User: Which surface does this minibinder cover on the YdhG-like domain-containing protein from Halioglobus?

Target: MTLPSNFVGTVRRRPRPVTPEVNAYLQALPDNWRARITGLIDMIAALYPDALLDSKYRMPAFRQGDGWVSVGSQKHYVSLYACSAEHLAAFRELHPGVKGGKGRLDFRDRDDIALDDLKQVVRSAMEQ

Starting binder: GKLFKAKLLALLKKIFSDYGYDSESDAGKKFIKAFMANVKNESNLKFAYEFAKNNPEDVIELFKESQ

Predicted starting complex, target first:
């Protein structure tokens, strides 16, 4: 008996261990921002389970070769950073109401974090 | 490699100046030294440079939080 056609995506993986520094960063966040940042981390880790994850500049960063993304909180929002602004272009076209800077997207509490659309940003940045 | 290290140092000093902070103060020198100490290989150097270049306001927030 074969499993459903989408079974490949359901192969169970244990939670990826994080460094004490990344864990401390997450535990210091307000509950809602921790949940949002953890969702981002889980999405990136599922796409790149072998990428280096550390917090050398406070916020968690995934690095692979010359590519990287980082996630964290600033002042009033949760942010996703990418190594170059061009990686964000397609997402910005789909989601013009989401603000940001040259190399980042800033998600206010009322902004949905469209994780499926962010996968393309992450792939573009991590595989450059 | 070594040109990126010099570029990063110059960029950090420019960011401080642009935001009204003194990179030559004791606090500024200490922060910049710590920021540069995380640059142990070319990959980390490129990451640090790209982060600071595109997110200078975040570099300043890191400095303010380190105080």
């Amino acid at each position: 008996m074969t499993l459903p056609s989408n079974f490949v995506g359901t192969v169970r993986r244990r939670p990826r261990p994080v460094t004490p520094e990344v864990n401390a960063y997450l535990q210091a966040l307000p509950d809602n921002w921790r949940a949002r940042i953890t969702g981002l981390i889980d999405m990136i880790a599922a796409l790149y389970p072998d990428a280096l994850l550390d917090s050398k500049y406070r916020m968690p960063a995934f690095r692979q070769g010359d590519g990287w993304v980082s996630v964290g909180s600033q002042k009033h929002y949760v942010s996703l950073y990418a190594c170059s602004a061009e990686h964000l272009a397609a997402f910005r076209e789909l989601h013009p109401g989401v603000k940001g800077g040259k190399g980042r997207l800033d998600f206010r509490d009322r902004d949905d974090i469209a994780l499926d659309d962010l996968k393309q940003v992450v792939r573009s940045a991590m595989e450059q | 490699g070594k040109l990126f290290k010099a570029k990063l140092l110059a960029l950090l000093k420019k960011i401080f100046s642009d935001y009204g902070y003194d990179s030559e103060s004791d606090a500024g020198k200490k922060f910049i030294k710590a920021f540069m100490a995380n640059v142990k290989n070319e990959s980390n150097l490129k990451f640090a440079y790209e982060f600071a270049k595109n997110n200078p306001e975040d570099v300043i927030e890191l400095f303010k939080e380190s105080q």

Reply: Its helices lie across strands and loops where the target's aromatic Tyr57, Trp68 and Tyr81 sit among charged residues such as Lys56, Arg63 and Arg104. All structures and binding effects here are computed, not measured.

User: Each round mutates the parent, the best binder so far. What does phenylalanine 35 to methionine do in helix 2?

Reply: Predicted binding is about the same, so the parent stays. Methionine still rests against target Tyr57, though the hydrogen bond from the binder's backbone to that residue disappears.

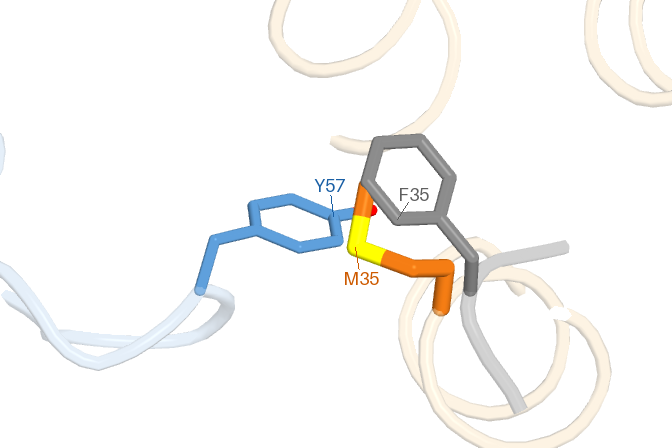
Phenylalanine 35 to methionine is shown beside target Tyr57, with the old side chain gray, the new one orange and target residues blue. Dashes in these pictures mark polar contacts in a single prediction; only those that persist from model to model count as bonds in the text.

User: And glutamate 50 to isoleucine, in helix 3?

Reply: It ranks about level and is not kept. Isoleucine gives up the hydrogen bond to target Trp68 but still touches the ring, while binder Asn54 gains contact with target Lys102.

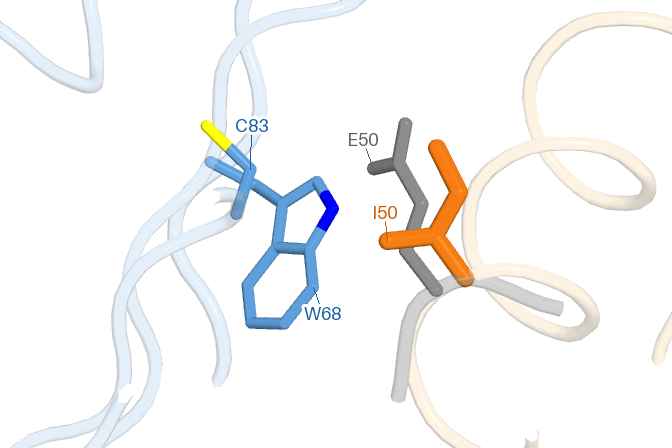
Glutamate 50 to isoleucine appears with target Trp68 and Cys83.

User: What about phenylalanine 35 to leucine?

Reply: Predicted affinity hardly moves, and the parent stands. Leucine has no lasting target contact, but binder Val39 now meets target Tyr57, perhaps compensating.

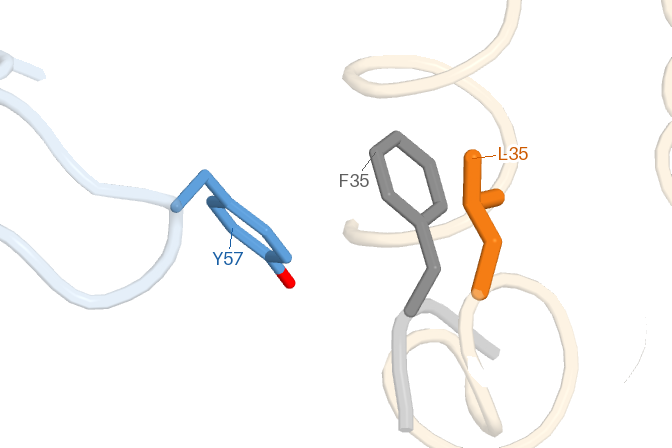
Phenylalanine 35 to leucine is shown near target Tyr57.

User: Asparagine 55 to methionine, in the loop after helix 3?

Reply: This is expected to hurt. Asparagine lies against target Tyr81, but the variant cannot be placed reliably, so its contacts offer no explanation.

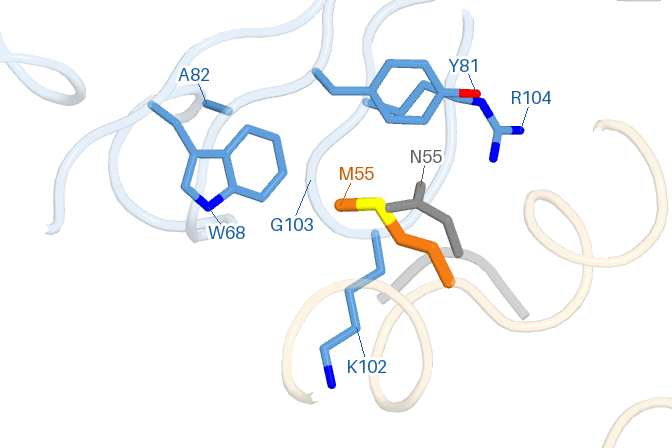
Asparagine 55 to methionine appears with target Tyr81, Gly103 and neighbors.

User: Aspartate 58 to serine, in helix 4?

Reply: Predicted binding is much stronger, and this becomes the parent. Serine keeps aspartate's hydrogen bond to target Tyr81 and adds one to target Gln74. Binder Asn54 and Asn55 settle against target Lys102 and Gly103, respectively, suggesting that a smaller, neutral side chain allows a closer fit.

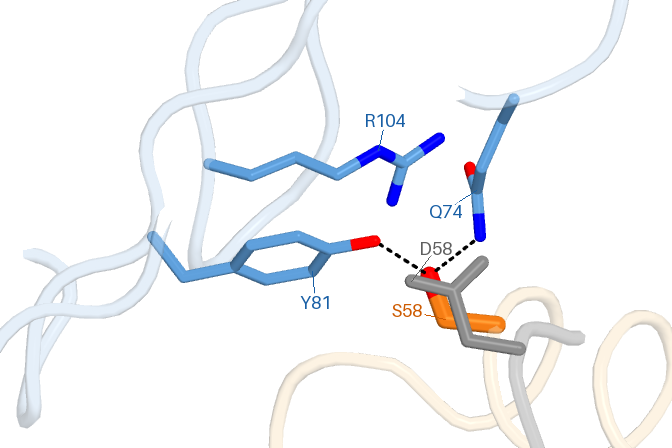
Aspartate 58 to serine is drawn with target Gln74, Tyr81 and Arg104.

User: How does glutamate 50 to glycine fare?

Reply: It ranks worse. Glycine only grazes target Trp68. Since isoleucine is tolerated without the hydrogen bond, the likelier cost is lost side-chain contact or glycine's tendency to loosen a helix.

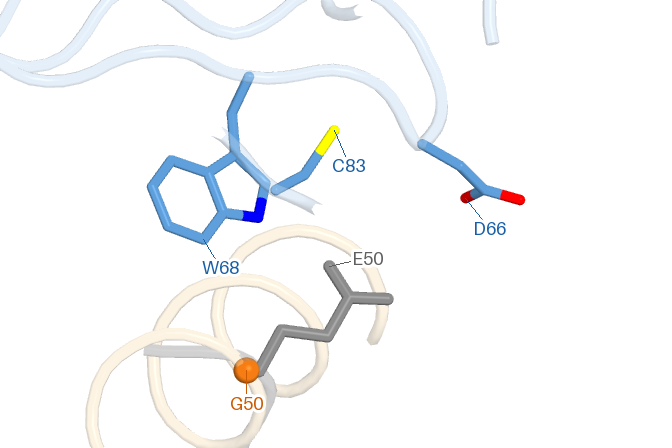
Glutamate 50 to glycine appears with target Asp66, Trp68 and Cys83.

User: Phenylalanine 51 to tyrosine, in helix 3?

Reply: Predicted affinity is far lower. Phenylalanine nestles among target Met59, Trp68 and Tyr81. Burying a hydroxyl there may be costly, though the variant's placement is uncertain.

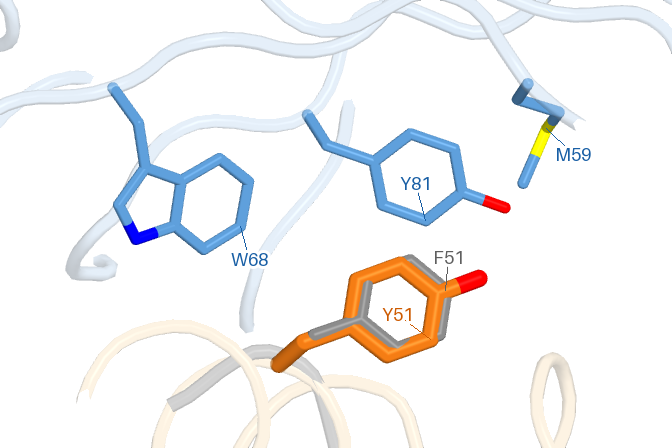
Phenylalanine 51 to tyrosine is overlaid on the parent's pose, with target Met59, Trp68 and Tyr81.

User: And phenylalanine 51 to tryptophan?

Reply: This is expected to be a much weaker binder, again without a dependable bound structure. Both replacements add bulk and a polar group, so the site may be fitted closely to a plain phenyl ring.

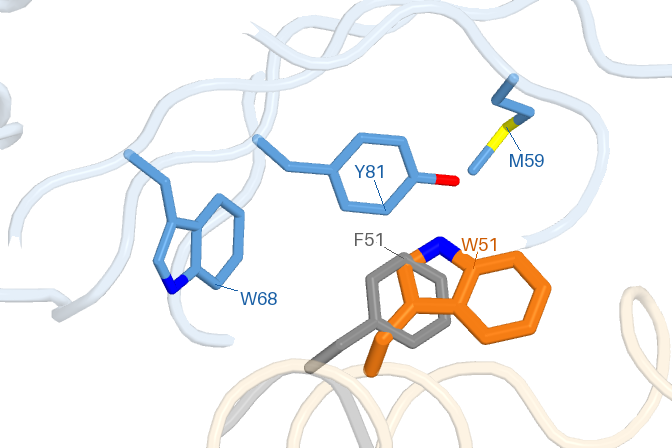
Phenylalanine 51 to tryptophan is shown with target Met59, Trp68 and Tyr81.

User: Asparagine 38 to glutamate, in helix 2?

Reply: It ranks better and joins Ser58 in the parent. Asparagine hydrogen-bonds to the backbone of target Lys56; glutamate bonds to that of target Tyr57 instead and still leans against the tyrosine. Its longer reach may suit this loop.

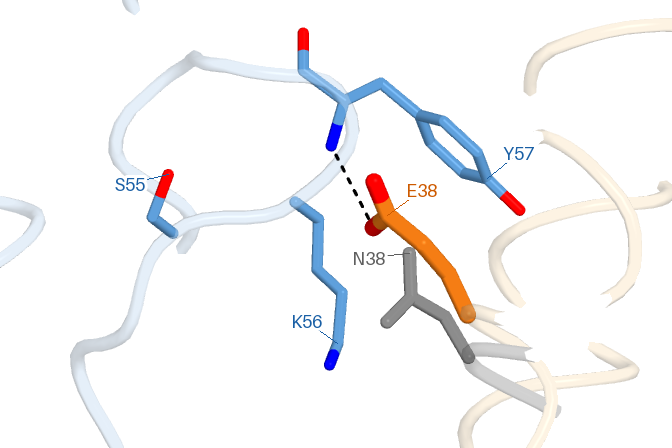
Asparagine 38 to glutamate appears with target Ser55, Lys56 and Tyr57.

User: What happens with glutamate 57 to tryptophan, in helix 4?

Reply: Predicted binding is far weaker. Glutamate forms a salt bridge with target Arg104, which a bulky, neutral ring cannot reproduce. That is a plausible cause, but the variant's binding geometry is unresolved.

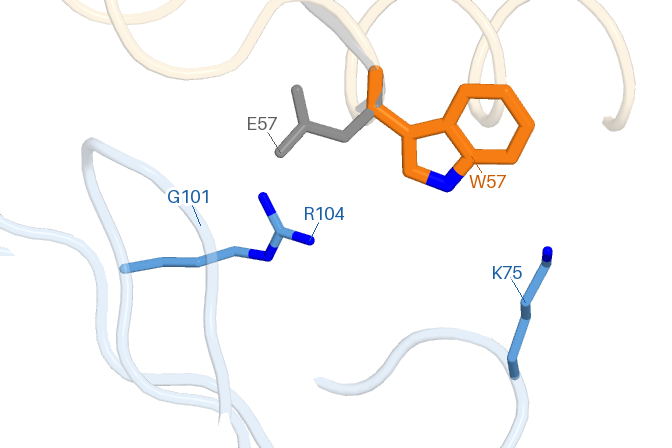
Glutamate 57 to tryptophan is overlaid on the parent's pose, with target Lys75, Gly101 and Arg104.

User: Asparagine 54 to tryptophan, at the end of helix 3?

Reply: The ranking is essentially unchanged, so asparagine stays. Tryptophan trades a hydrogen bond to target Cys83's backbone and contact with target Lys102 for contact with target Ser84 and Ala85, apparently an even exchange. The backbone bond to target Gly103 survives.

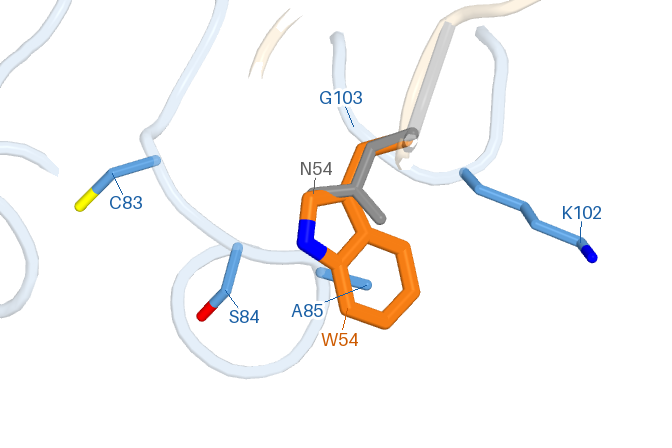
Asparagine 54 to tryptophan is drawn with target Cys83, Ser84, Ala85, Lys102 and Gly103.

User: Leucine 62 to isoleucine, in helix 4?

Reply: Predicted affinity is similar, and the parent is retained. Either side chain merely brushes target Tyr57, so its branching probably matters little.

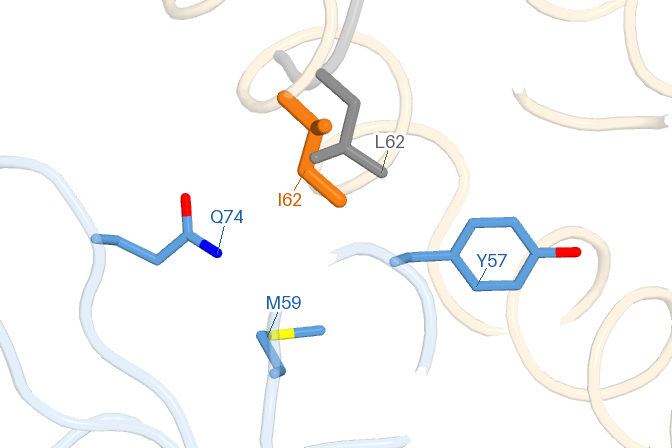
Leucine 62 to isoleucine appears with target Tyr57, Met59 and Gln74.

User: Alanine 48 to glutamate, in helix 3?

Reply: The mutation is expected to hurt. Alanine sits against target Tyr57, whereas glutamate forms a salt bridge with target Arg58. Binder Phe35 and Glu38 lose their hydrogen bonds to that tyrosine, so the new charge pair may come at the expense of the surrounding fit.

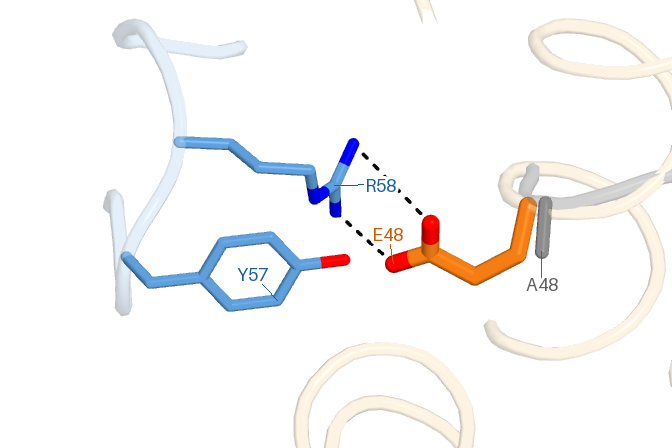
Alanine 48 to glutamate is shown with target Tyr57 and Arg58.

User: What about glutamate 38 to aspartate?

Reply: Predicted binding is weaker. The shorter acid makes a salt bridge with target Lys56 but gives up target Tyr57. With the charge unchanged, reach seems to be what counts.

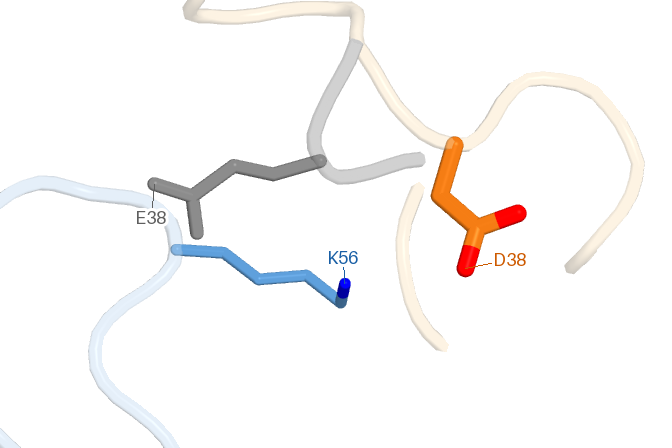
Glutamate 38 to aspartate appears beside target Lys56, with the parent overlaid on the variant's pose.

User: Phenylalanine 47 to isoleucine, in helix 3?

Reply: It ranks far worse. The ring spans target Lys56, Tyr57, Ala61, Arg63 and Trp68, of which isoleucine retains only Arg63 and Trp68. A compact, branched side chain apparently cannot cover this broad patch, even though it is hydrophobic.

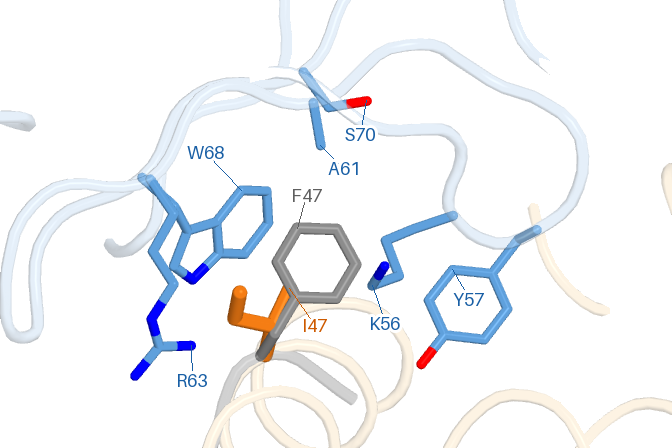
Phenylalanine 47 to isoleucine is drawn with target Lys56, Tyr57, Ala61, Arg63, Trp68 and Ser70.

User: And alanine 48 to proline?

Reply: Predicted affinity is lower. Proline still touches target Tyr57, but binder Phe35 and Glu38 lose their hydrogen bonds to it, as they do with glutamate here. Both replacements may disturb that fit, and proline can also distort a helix.

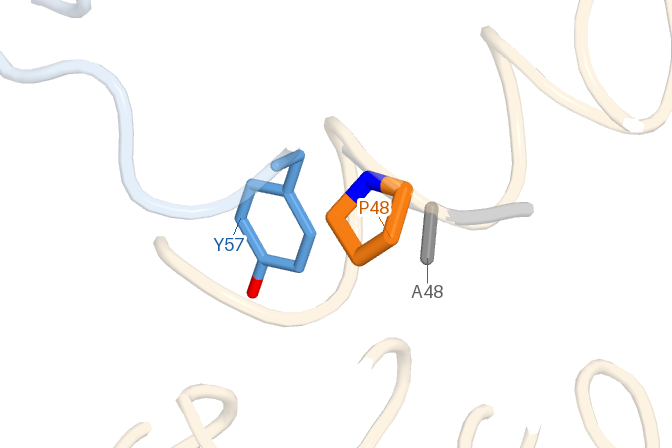
Alanine 48 to proline is shown beside target Tyr57.

User: Asparagine 44 to aspartate, early in helix 3?

Reply: This is expected to help, and it is carried forward with Ser58 and Glu38. Asparagine scarcely reaches target Lys56 and Arg63, while the similarly sized aspartate forms salt bridges with both. Their attraction seems to outweigh repulsion from nearby target Asp54.

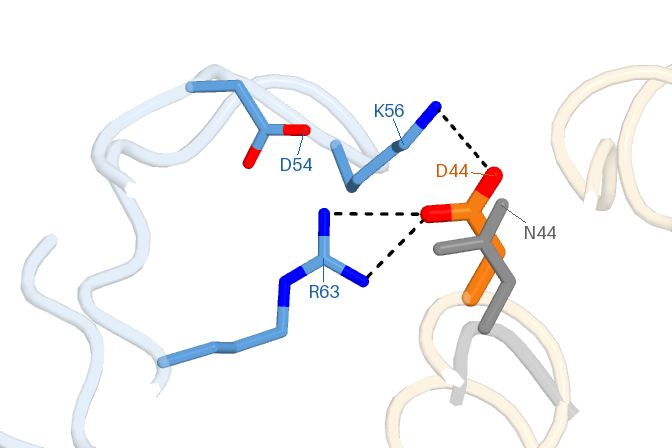
Asparagine 44 to aspartate appears with target Asp54, Lys56 and Arg63.

User: Glutamate 65 to leucine, in helix 4?

Reply: Predicted binding barely changes, leaving the parent in place. Glutamate only skims target Arg58 and Gln74, and leucine makes no consistent contact, which suggests a peripheral position.

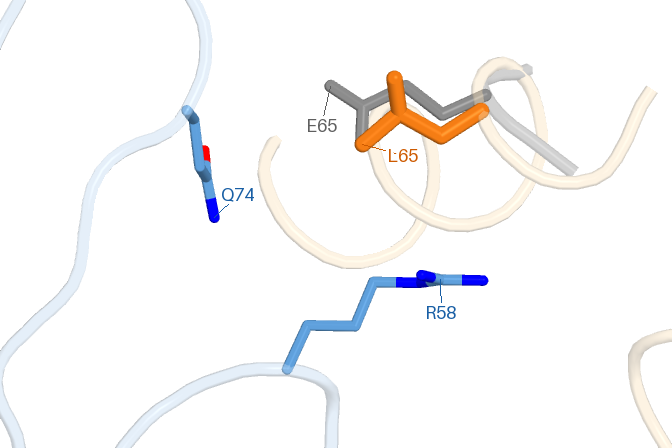
Glutamate 65 to leucine is drawn with target Arg58 and Gln74.

User: How does asparagine 55 to tryptophan do?

Reply: It is expected to be a far weaker binder. Tryptophan adds contact with target Trp68 and Arg104 and hydrogen-bonds to the backbone of target Lys102 instead of Gly103. However, binder Glu50 and Phe51 no longer lie against target Trp68, so the large ring may displace its neighbors. Methionine also ranks worse, consistent with a preference for a small polar residue.

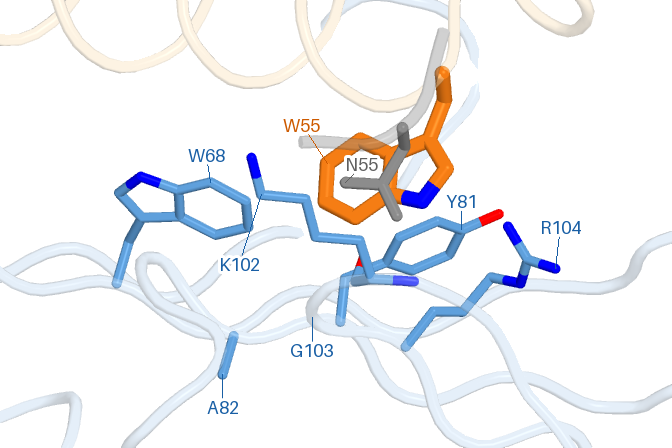
Asparagine 55 to tryptophan appears with target Trp68, Tyr81, Lys102, Gly103 and Arg104.

User: Which design ranks best overall?

Reply: The one combining asparagine 38 to glutamate, asparagine 44 to aspartate and aspartate 58 to serine. Its predicted binding is much stronger than the starting binder's, and its interface is modelled with confidence.

Sequence: GKLFKAKLLALLKKIFSDYGYDSESDAGKKFIKAFMAEVKNESDLKFAYEFAKNNPESVIELFKESQ

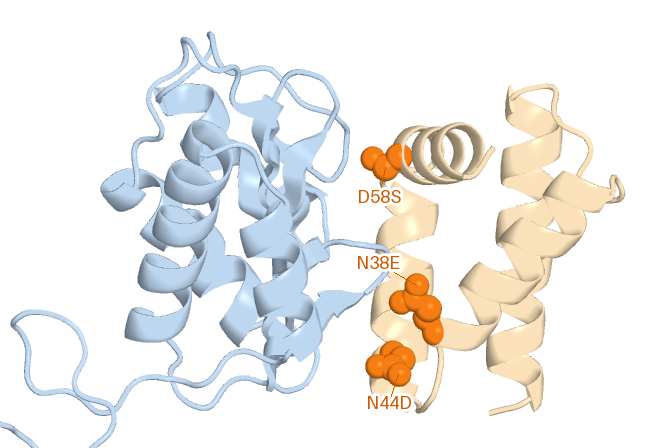
The whole complex shows the target in pale blue and the binder in pale orange, with binder Glu38, Asp44 and Ser58 as orange spheres.

User: So what does this target want from a binder?

Reply: The predictions favor a core of binder Phe47 and Phe51, spread across the target's Tyr57, Met59, Trp68 and Tyr81, with a small alanine at binder position 48.

Around that core they favor well-placed acids: binder Asp44 by target Lys56 and Arg63, binder Glu57 by target Arg104, and binder Glu38, long enough to reach the backbone of target Tyr57. Near target Tyr81 they prefer small, neutral hydrogen-bonding residues, namely binder Asn55 and Ser58. Binder positions 35, 54, 62 and 65 tolerate the replacements tried, and position 50 accepts isoleucine.

In the binder, the predictions argue against trading the ring at 47 for isoleucine, adding bulk at 51, 55 or 57, shortening the acid at 38, placing glycine at 50, or putting glutamate or proline at 48. A new salt bridge or a larger side chain is no assurance of better predicted binding when existing contacts give way to accommodate it.